Nanobody mutations against a bacterial HPt domain

The binder covered a mostly helical surface of a bacterial HPt domain-containing protein. An acidic stretch ran beside a patch of leucines, and a neighbouring helix added small and polar side chains.

Target sequence: MNLEELSSNLGLEKEDYLELLELLVGTGTQDINTLKEAVAANDADRAAKAAHSLKGATANLGLMDLSELARQAEMQAKQGTLQGIEEKIEALQAKLNEVATLAS

Starting nanobody: EVQLVESGGGLVEAGGSLRLSCVASGLTDSIFMMAWFRQVPGQEREFVSHIRSLSGKTYYADSVKGRFTISRDNAKNAMYLQMNELKPDDTAVYYCAAVTLESNFNSGEDAYAFWGQGTQVTVSS

A model of the two together, with the target as the first chain:
């Protein structure tokens, strides 16, 4: 992902976009933690809501790979099955860590 | 979704001071920045000041620099505008606005997706 190209697509100055990514890392970490807790509690509705929040924020900032992973987790949780969702959560965390590196 | 409520407007003599408050509620963790705008009927809305949620970086319109100070209290989800040395030209409805992670960043001022209902400031000579 080219950070400079992405910031141009959203019509922001580079400095502004990096601060937005920093904010996303913070809220995205909270969403992933909520998702983990929901899975541990077998709470599919709460898991779907956390994944939905992450999907929306990442799409809005043009992070489409991350948003697609969040969409897949949301859809699985909406089907009422949390079997194997931990793999998706790990992939979400790995992608968010990449964003954190870019924002730093 | 973010809700914004302004307060602190009123009538004041030229040279006086007012402090505006804006309290945010809802998904406040997603707020990127909060801003004050003002509008005189029949005129376009004018940017006054903004403050970033993470860095605390501030910006001021030239017309208010040195007289107005923006600040925030993260514990209360509140933003303040201290207005000193008020002039009749500062008379307007003042609006609190927010940019969040859900805002449309392609649209400049339209990135302010959430607005309060406004508070009237009237400065008499």
């Amino acid at each position: 992902m080219n950070l400079e190209e992405l910031s141009s697509n959203l019509g922001l100055e580079k400095e502004d976009y990096l601060e937005l990514l920093e904010l996303l890392v913070g809220t995205g970490t909270q969403d992933i933690n909520t998702l983990k807790e929901a899975v541990a509690a077998n709470d599919a509705d709460r898991a779907a809501k956390a994944a939905h929040s992450l999907k929306g924020a990442t799409a809005n900032l043009g992070l489409m790979d991350l948003s697609e992973l969040a969409r897949q987790a949301e859809m699985q949780a909406k089907q009422g099955t949390l079997q194997g969702i931990e793999e998706k959560i790990e992939a979400l965390q790995a992608k968010l860590n990449e964003v954190a590196t870019l924002a730093s | 979704e973010v809700q914004l409520v302004e307060s602190g407007g009123g009538l004041v003599e030229a040279g006086g001071s007012l402090r505006l408050s804006c309290v945010a509620s809802g998904l406040t963790d997603s707020i990127f920045m909060m801003a004050w705008f003002r509008q005189v009927p029949g005129q376009e809305r004018e940017f006054v000041s903004h403050i970033r949620s993470l860095s605390g970086k501030t910006y001021y319109a030239d017309s208010v620099k040195g007289r107005f100070t923006i600040s925030r209290d993260n514990a209360k989800n509140a933003m303040y505008l201290q207005m000193n040395e008020l002039k009749p030209d500062d008379t307007a409805v003042y609006y609190c606005a927010a940019v969040t992670l859900e805002s449309n960043f392609n649209s400049g001022e339209d990135a302010y997706a959430f607005w309060g209902q406004g508070t009237q400031v009237t400065v008499s000579s």

All structures and outcomes here were predicted by a model, and none was tested experimentally. Residues are numbered sequentially along each chain, with no antibody numbering scheme.

At the start, the binder's CDR1 and CDR2 faced the acidic stretch, where its R52 formed salt bridges with target D16 and E19, and its K57 with target E15. CDR3 lay over the leucines and hydrogen-bonded to target N60. Each step mutated the binder and was compared with the reference, the best design up to that point.

Step 1. F32W in CDR1 was predicted to bind more tightly and became the reference. Phenylalanine had rested against target D16, E19 and L20. Tryptophan kept D16 and L20 and hydrogen-bonded to E19, although binder S55 lost its backbone bond to that glutamate. An indole offers both a broad nonpolar face and an NH donor, which probably suited this border between leucine and acid.

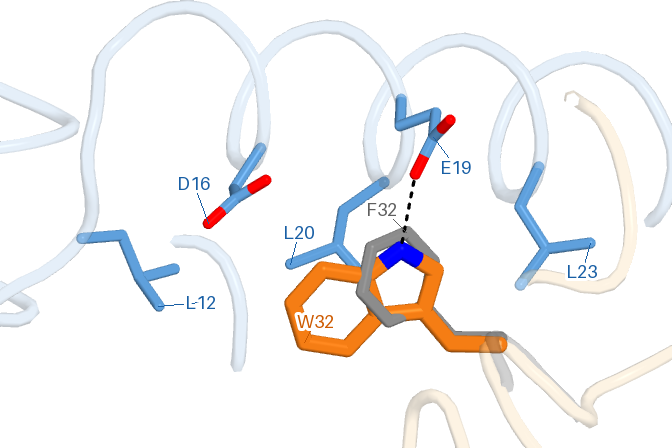
F32W near target D16, E19 and L20, with the old side chain gray, the new one orange and target residues blue. These views use one predicted model apiece and draw its polar contacts as dashes; the text follows the consensus of the predictions, so the two can differ.

Step 2. S53D in CDR2 was disfavored by the calculation. The binder's serine had grazed target L23, whereas aspartate made no lasting contact. Binder N106 gained a contact with target L10, but an unpaired negative charge near an acidic helix may have cost more.

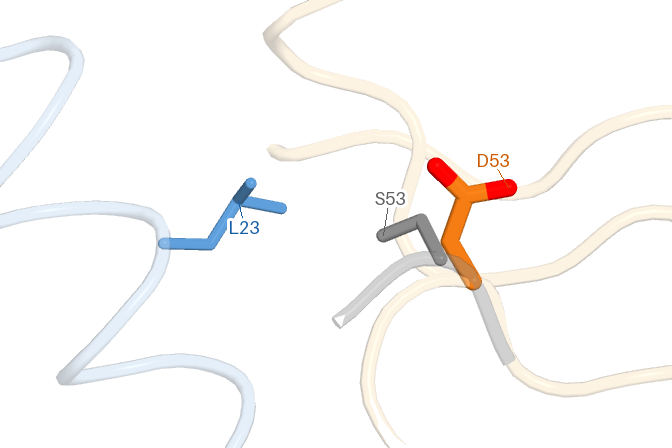
Binder mutation S53D beside target L23.

Step 3. E102H and F105L, both in CDR3, were together expected to enhance affinity and were carried forward. Glutamate had only brushed target G56, A57 and N60, while histidine settled against target S53, G56 and A57. Such small residues plausibly left room for a flat ring. Leucine kept target L20 but gave up phenylalanine's contacts with L12 and L61. Binder L54 and S55 also gained contacts with target E19. Neither mutation was tested alone.

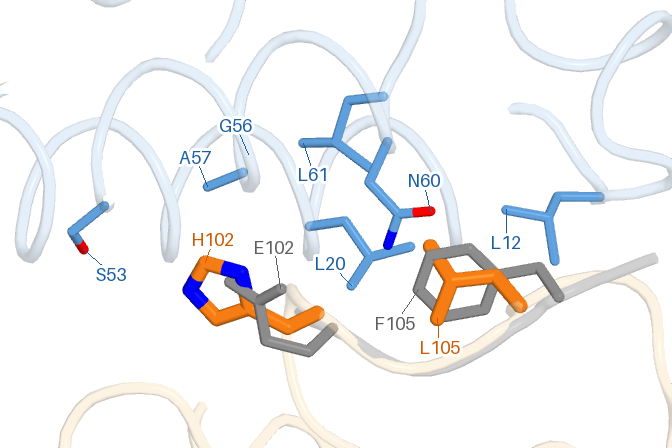
F105L and E102H with target L12, L20, S53, G56, A57 and L61.

Step 4. S55T in CDR2 left the score about level, so the reference stayed. Threonine kept one hydrogen bond to target E19 and leaned against it, but lost serine's backbone bond. The trade appeared to be even.

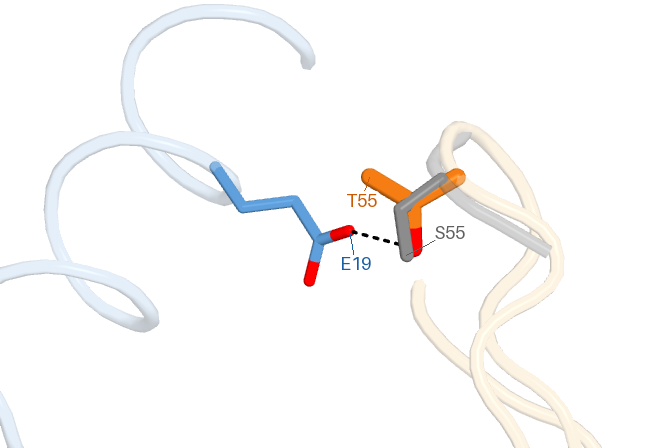
S55T beside target E19.

Step 5. S30T in CDR1 was less likely to bind, by the model. Serine had scarcely reached target L23 and T27, whereas threonine pressed against L23 and hydrogen-bonded to T27. Binder W32 and H102 gained contacts too, but binder D29 lost its hydrogen bond to target Q30. That loss may have mattered, though the contacts gave no clear explanation.

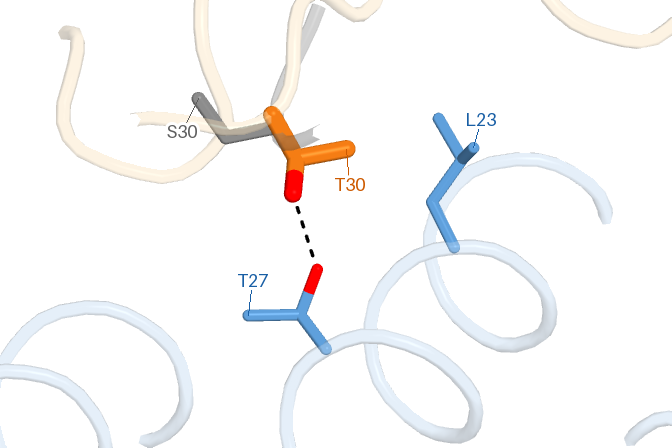
S30T with target L23 and T27.

Step 6. L54Y, S55N, L101P and H102F were predicted to bind far more weakly. The model could not place the binder reliably, so there were no new contacts to read. Binder L101 had lain against target L23, L24, T27 and A57, with a backbone hydrogen bond to N60. Proline lacks a backbone NH and constrains a loop, which made it a suspect, but any of the four could have contributed.

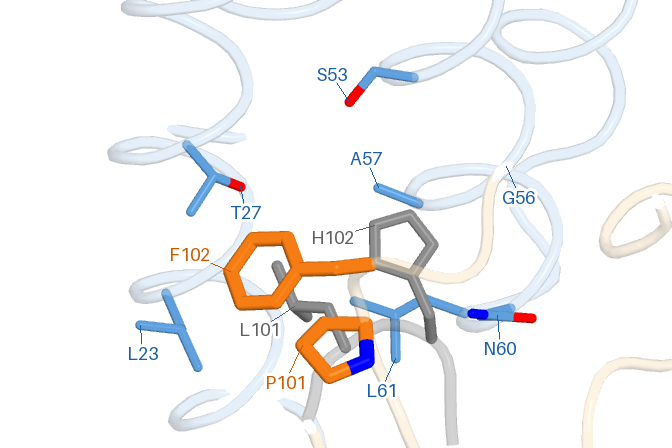
L101P and H102F with target L23, T27, S53, G56, A57 and N60.

Step 7. L54I in CDR2 made little difference to predicted affinity and was not kept. Leucine had touched target E19, E22 and L23, and isoleucine kept only E19. Binder W32 and S55 also each lost a contact with E19. The position seemed to tolerate either isomer despite the thinner contact.

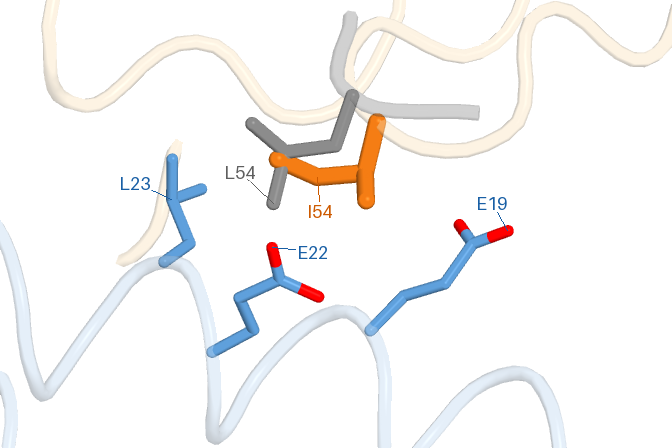
L54I with target E19, E22 and L23.

Step 8. By the score, the combination of S30G, W32Y, R52L and H102Y was far inferior, and no dependable complex emerged. R52L removed the charge that had paired with target D16 and E19, and W32Y replaced the indole bonded to E19. Losing both partners of the acidic stretch was a plausible cause, though no single mutation could be blamed.

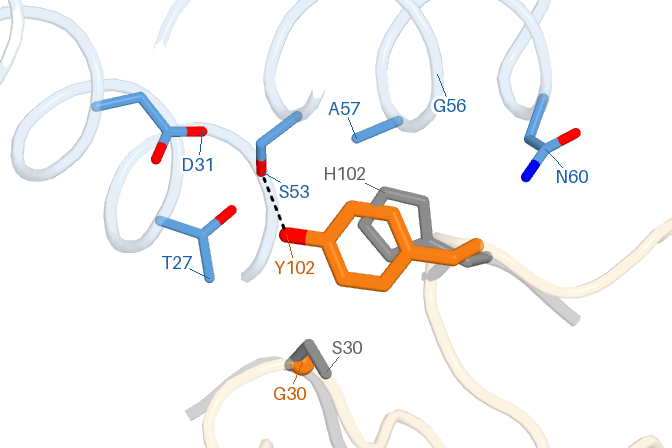
H102Y and S30G with target T27, D31, S53, G56, A57 and N60.

Step 9. S30T with L54I was expected to reduce affinity sharply. Threonine again met target L23 and bonded to T27. Isoleucine held all of leucine's contacts, with target E19, E22 and L23, and added a backbone bond to E19. The pair fared worse than either mutation alone, which these contacts did not explain.

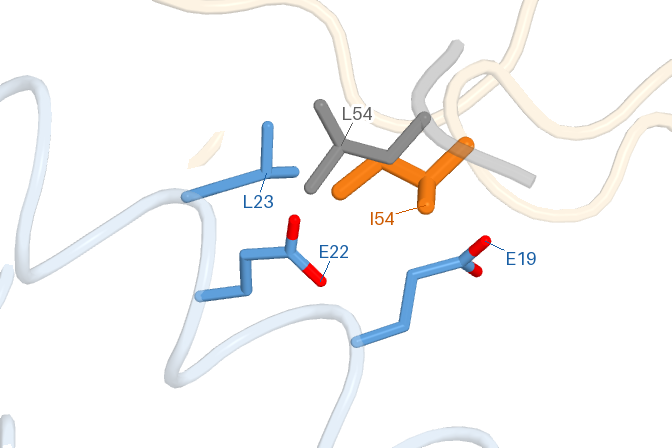
L54I against target E19, E22 and L23.

Step 10. S30L was neither favored nor disfavored by the calculation, and serine stayed. Leucine turned a glancing contact with target T27 into a firmer one. The position evidently had room for a larger side chain, so bulk alone was unlikely to be threonine's problem.

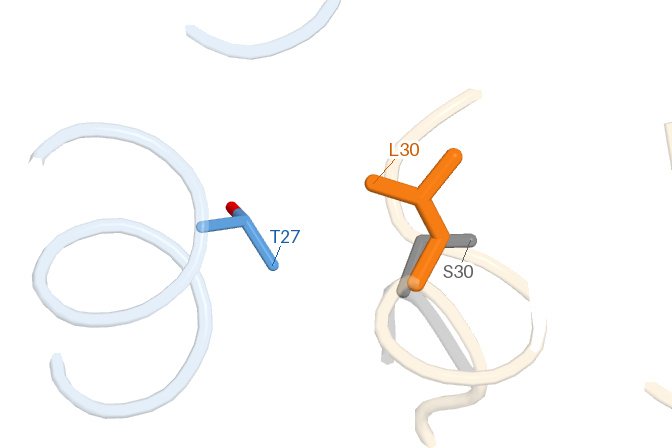
S30L beside target T27.

Step 11. With N106Y in CDR3, the design was predicted to bind more weakly. Asparagine had just reached target L10, while tyrosine covered both L10 and L12. A ring against leucines looked reasonable, and the contacts did not account for the decline.

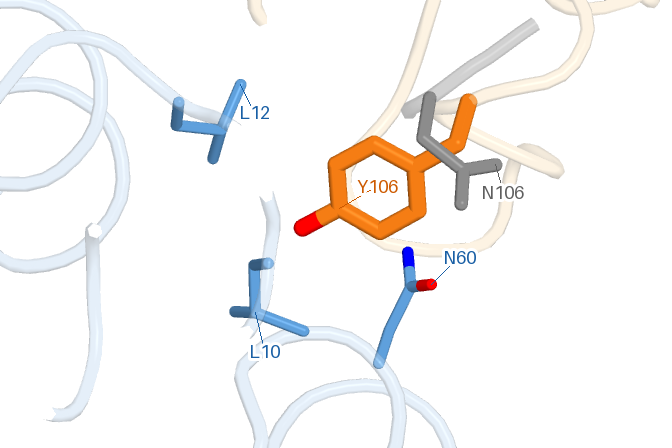
N106Y with target L10, L12 and N60.

Step 12. S55H was superior by the score and became the reference. Serine had made two hydrogen bonds to target E19. Histidine instead lay against E19 and bonded to target E22. Its longer reach probably helped by engaging another carboxylate, while binder W32 and R52 already served E19.

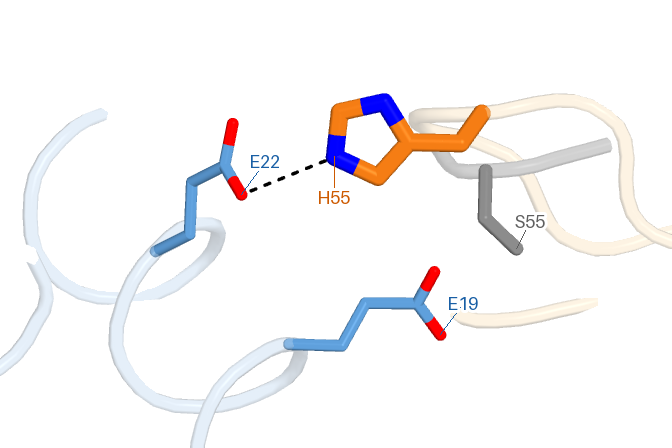
S55H with target E19 and E22.

Step 13. S30T, now on the H55 background, was disfavored by the calculation. Threonine made the same contacts with target L23 and T27, and binder W32, H102 and L105 each gained one. No loss of the bond to target Q30 appeared this time, which weakened that explanation for step 5. Threonine's branching may have strained CDR1.

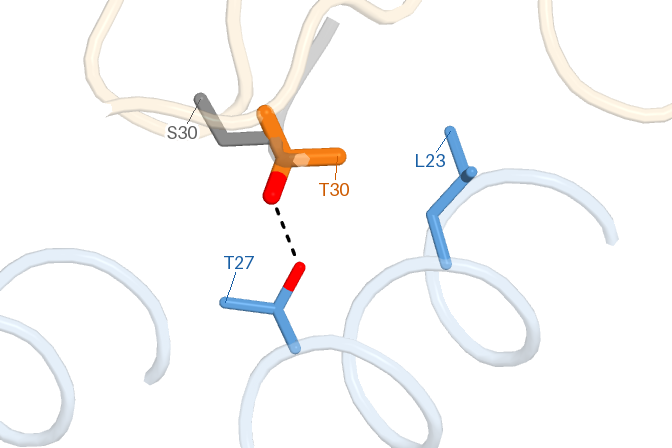
S30T next to target L23 and T27.

Step 14. D29N, M33I, L54I and H102Y made a design more likely to bind, by the model, and all four were carried forward. Asparagine kept aspartate's hydrogen bond to target Q30, shed a negative charge and added contact with T27. Tyrosine stayed over target G56 and A57 and hydrogen-bonded to both the side chain and backbone of target S53. Binder I54 matched leucine's contacts, position 33 made no steady contact before or after, and binder L101 gained target L61. The new contacts pointed to N29 and Y102, but neither was isolated.

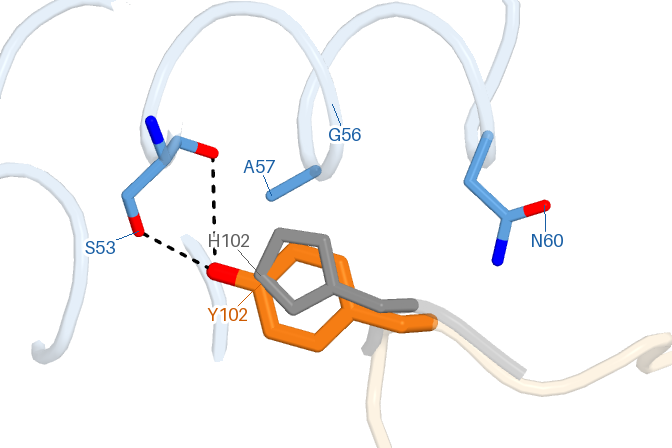
H102Y with target S53, G56, A57 and N60.

Step 15. N29S, W32F, I54L and L105F were expected to reduce affinity. Serine lost the hydrogen bond to target Q30 and only skimmed the surface, and F32 lost the bond to target E19 and the contact with D16. Position 54 kept its contacts, F105 added target L61, and binder N106 bonded to the backbone of target G11. The lost CDR1 bonds may have outweighed these gains.

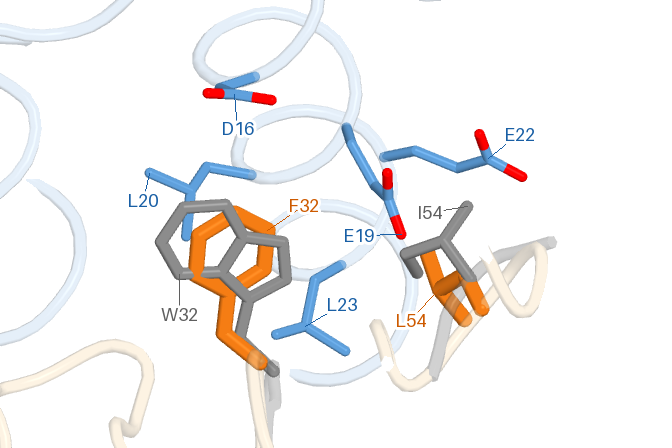
W32F and I54L with target D16, E19, L20, E22 and L23.

Step 16. L101Y in CDR3 was far less likely to bind, by the model, which found no reliable arrangement for the complex. Leucine had nestled among target L23, L24, T27, A57 and L61, with its backbone bonded to N60. A long, rigid ring with a polar tip probably did not fit that largely nonpolar hollow.

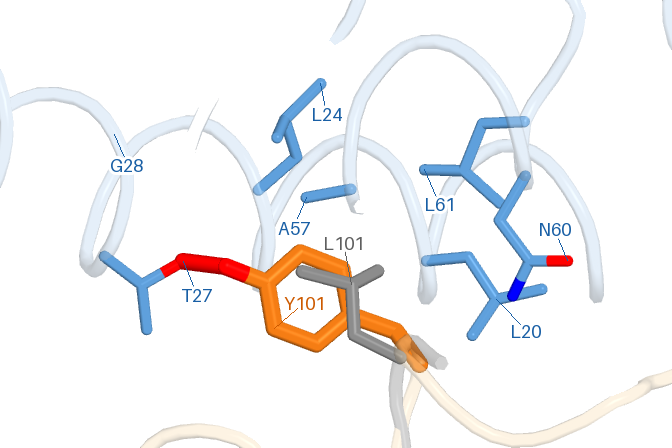
L101Y among target L20, L24, T27, A57, N60 and L61.

Step 17. Restoring two starting residues, through N29D and W32F, was strongly disfavored by the calculation. Aspartate kept the bond to target Q30 but lost T27. Phenylalanine retained only target L20, giving up D16 and the bond to E19, and binder I54 lost E19 as well. This agreed with step 1, although the share due to each mutation was unknown.

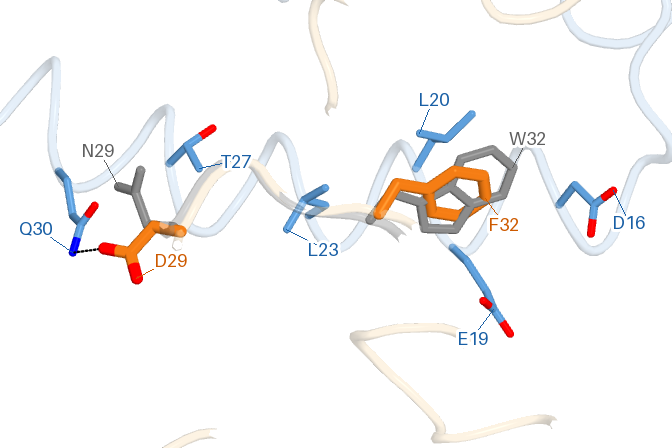
W32F and N29D with target D16, E19, L20, T27 and Q30.

Step 18. S103Q in CDR3 was inferior by the score. Both residues made the same backbone hydrogen bond to target N60. The longer side chain added no contact, and the reason for its penalty was unclear.

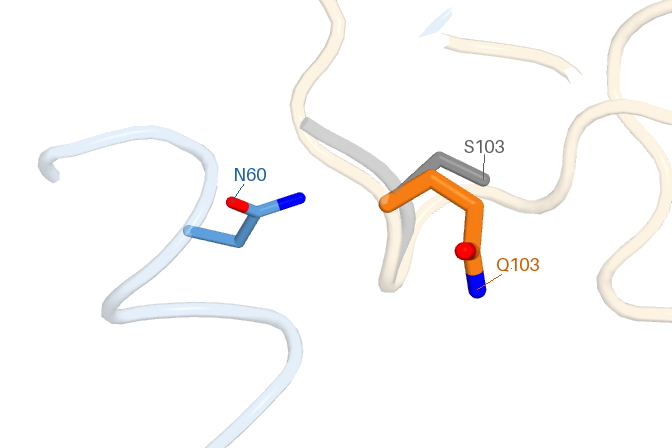
S103Q beside target N60.

Step 19. I54L with L105A was predicted to bind much more weakly. Position 54 kept target E19, E22 and L23, and binder W32 gained some contact with E19. Alanine still touched target L12 but no longer reached L20, as leucine had. Since the swap at 54 had been neutral in step 7, the uncovered L20 was the likelier cause.

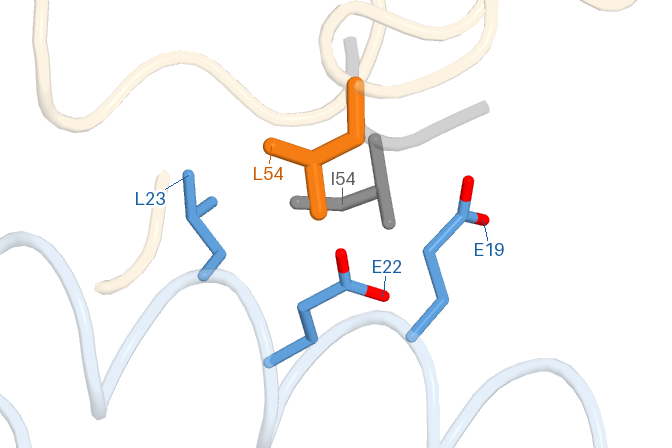
I54L with target E19, E22 and L23.

The best design overall came from step 14. It was far superior to the start by the score, and its interface was predicted with confidence. It carried D29N, F32W, M33I, L54I, S55H, E102Y and F105L.

Final nanobody: EVQLVESGGGLVEAGGSLRLSCVASGLTNSIWIMAWFRQVPGQEREFVSHIRSIHGKTYYADSVKGRFTISRDNAKNAMYLQMNELKPDDTAVYYCAAVTLYSNLNSGEDAYAFWGQGTQVTVSS

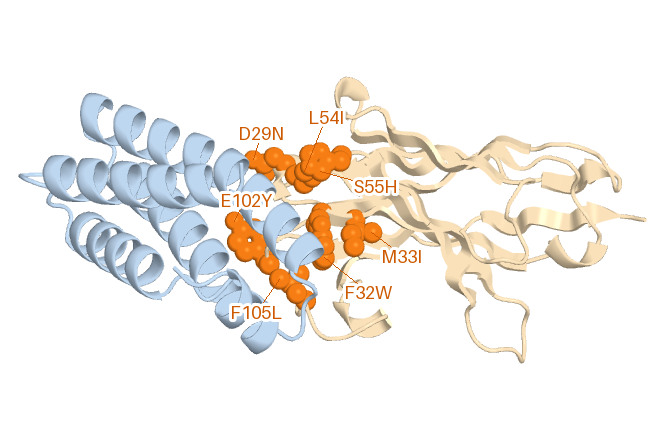
The final complex, with the target pale blue, the binder pale orange and side chains that differ from the start as orange spheres.

Along the target's acidic stretch, the predictions favored positive charges and hydrogen-bond donors: binder R52 for D16 and E19, K57 for E15, W32 for E19 and nearby L20, and histidine at 55. The support for W32 and H55 came from single mutations, while R52 and K57 were never varied alone. Over the target's leucines, the model preferred aliphatic side chains, with leucine at binder 101, leucine or isoleucine at 54, and at 105 a residue long enough to reach target L20. The best design also placed Y102 over target S53, G56 and A57, and N29 at target T27 and Q30, though both arrived with other mutations. Backbone bonds from binder 101 and 103 held target N60.

The predictions argued against aspartate at binder 53, threonine at 30, tyrosine at 101 or 106, glutamine at 103, and probably alanine at 105. Extra contacts alone were a poor guide, since several mutations added them and still lowered predicted affinity.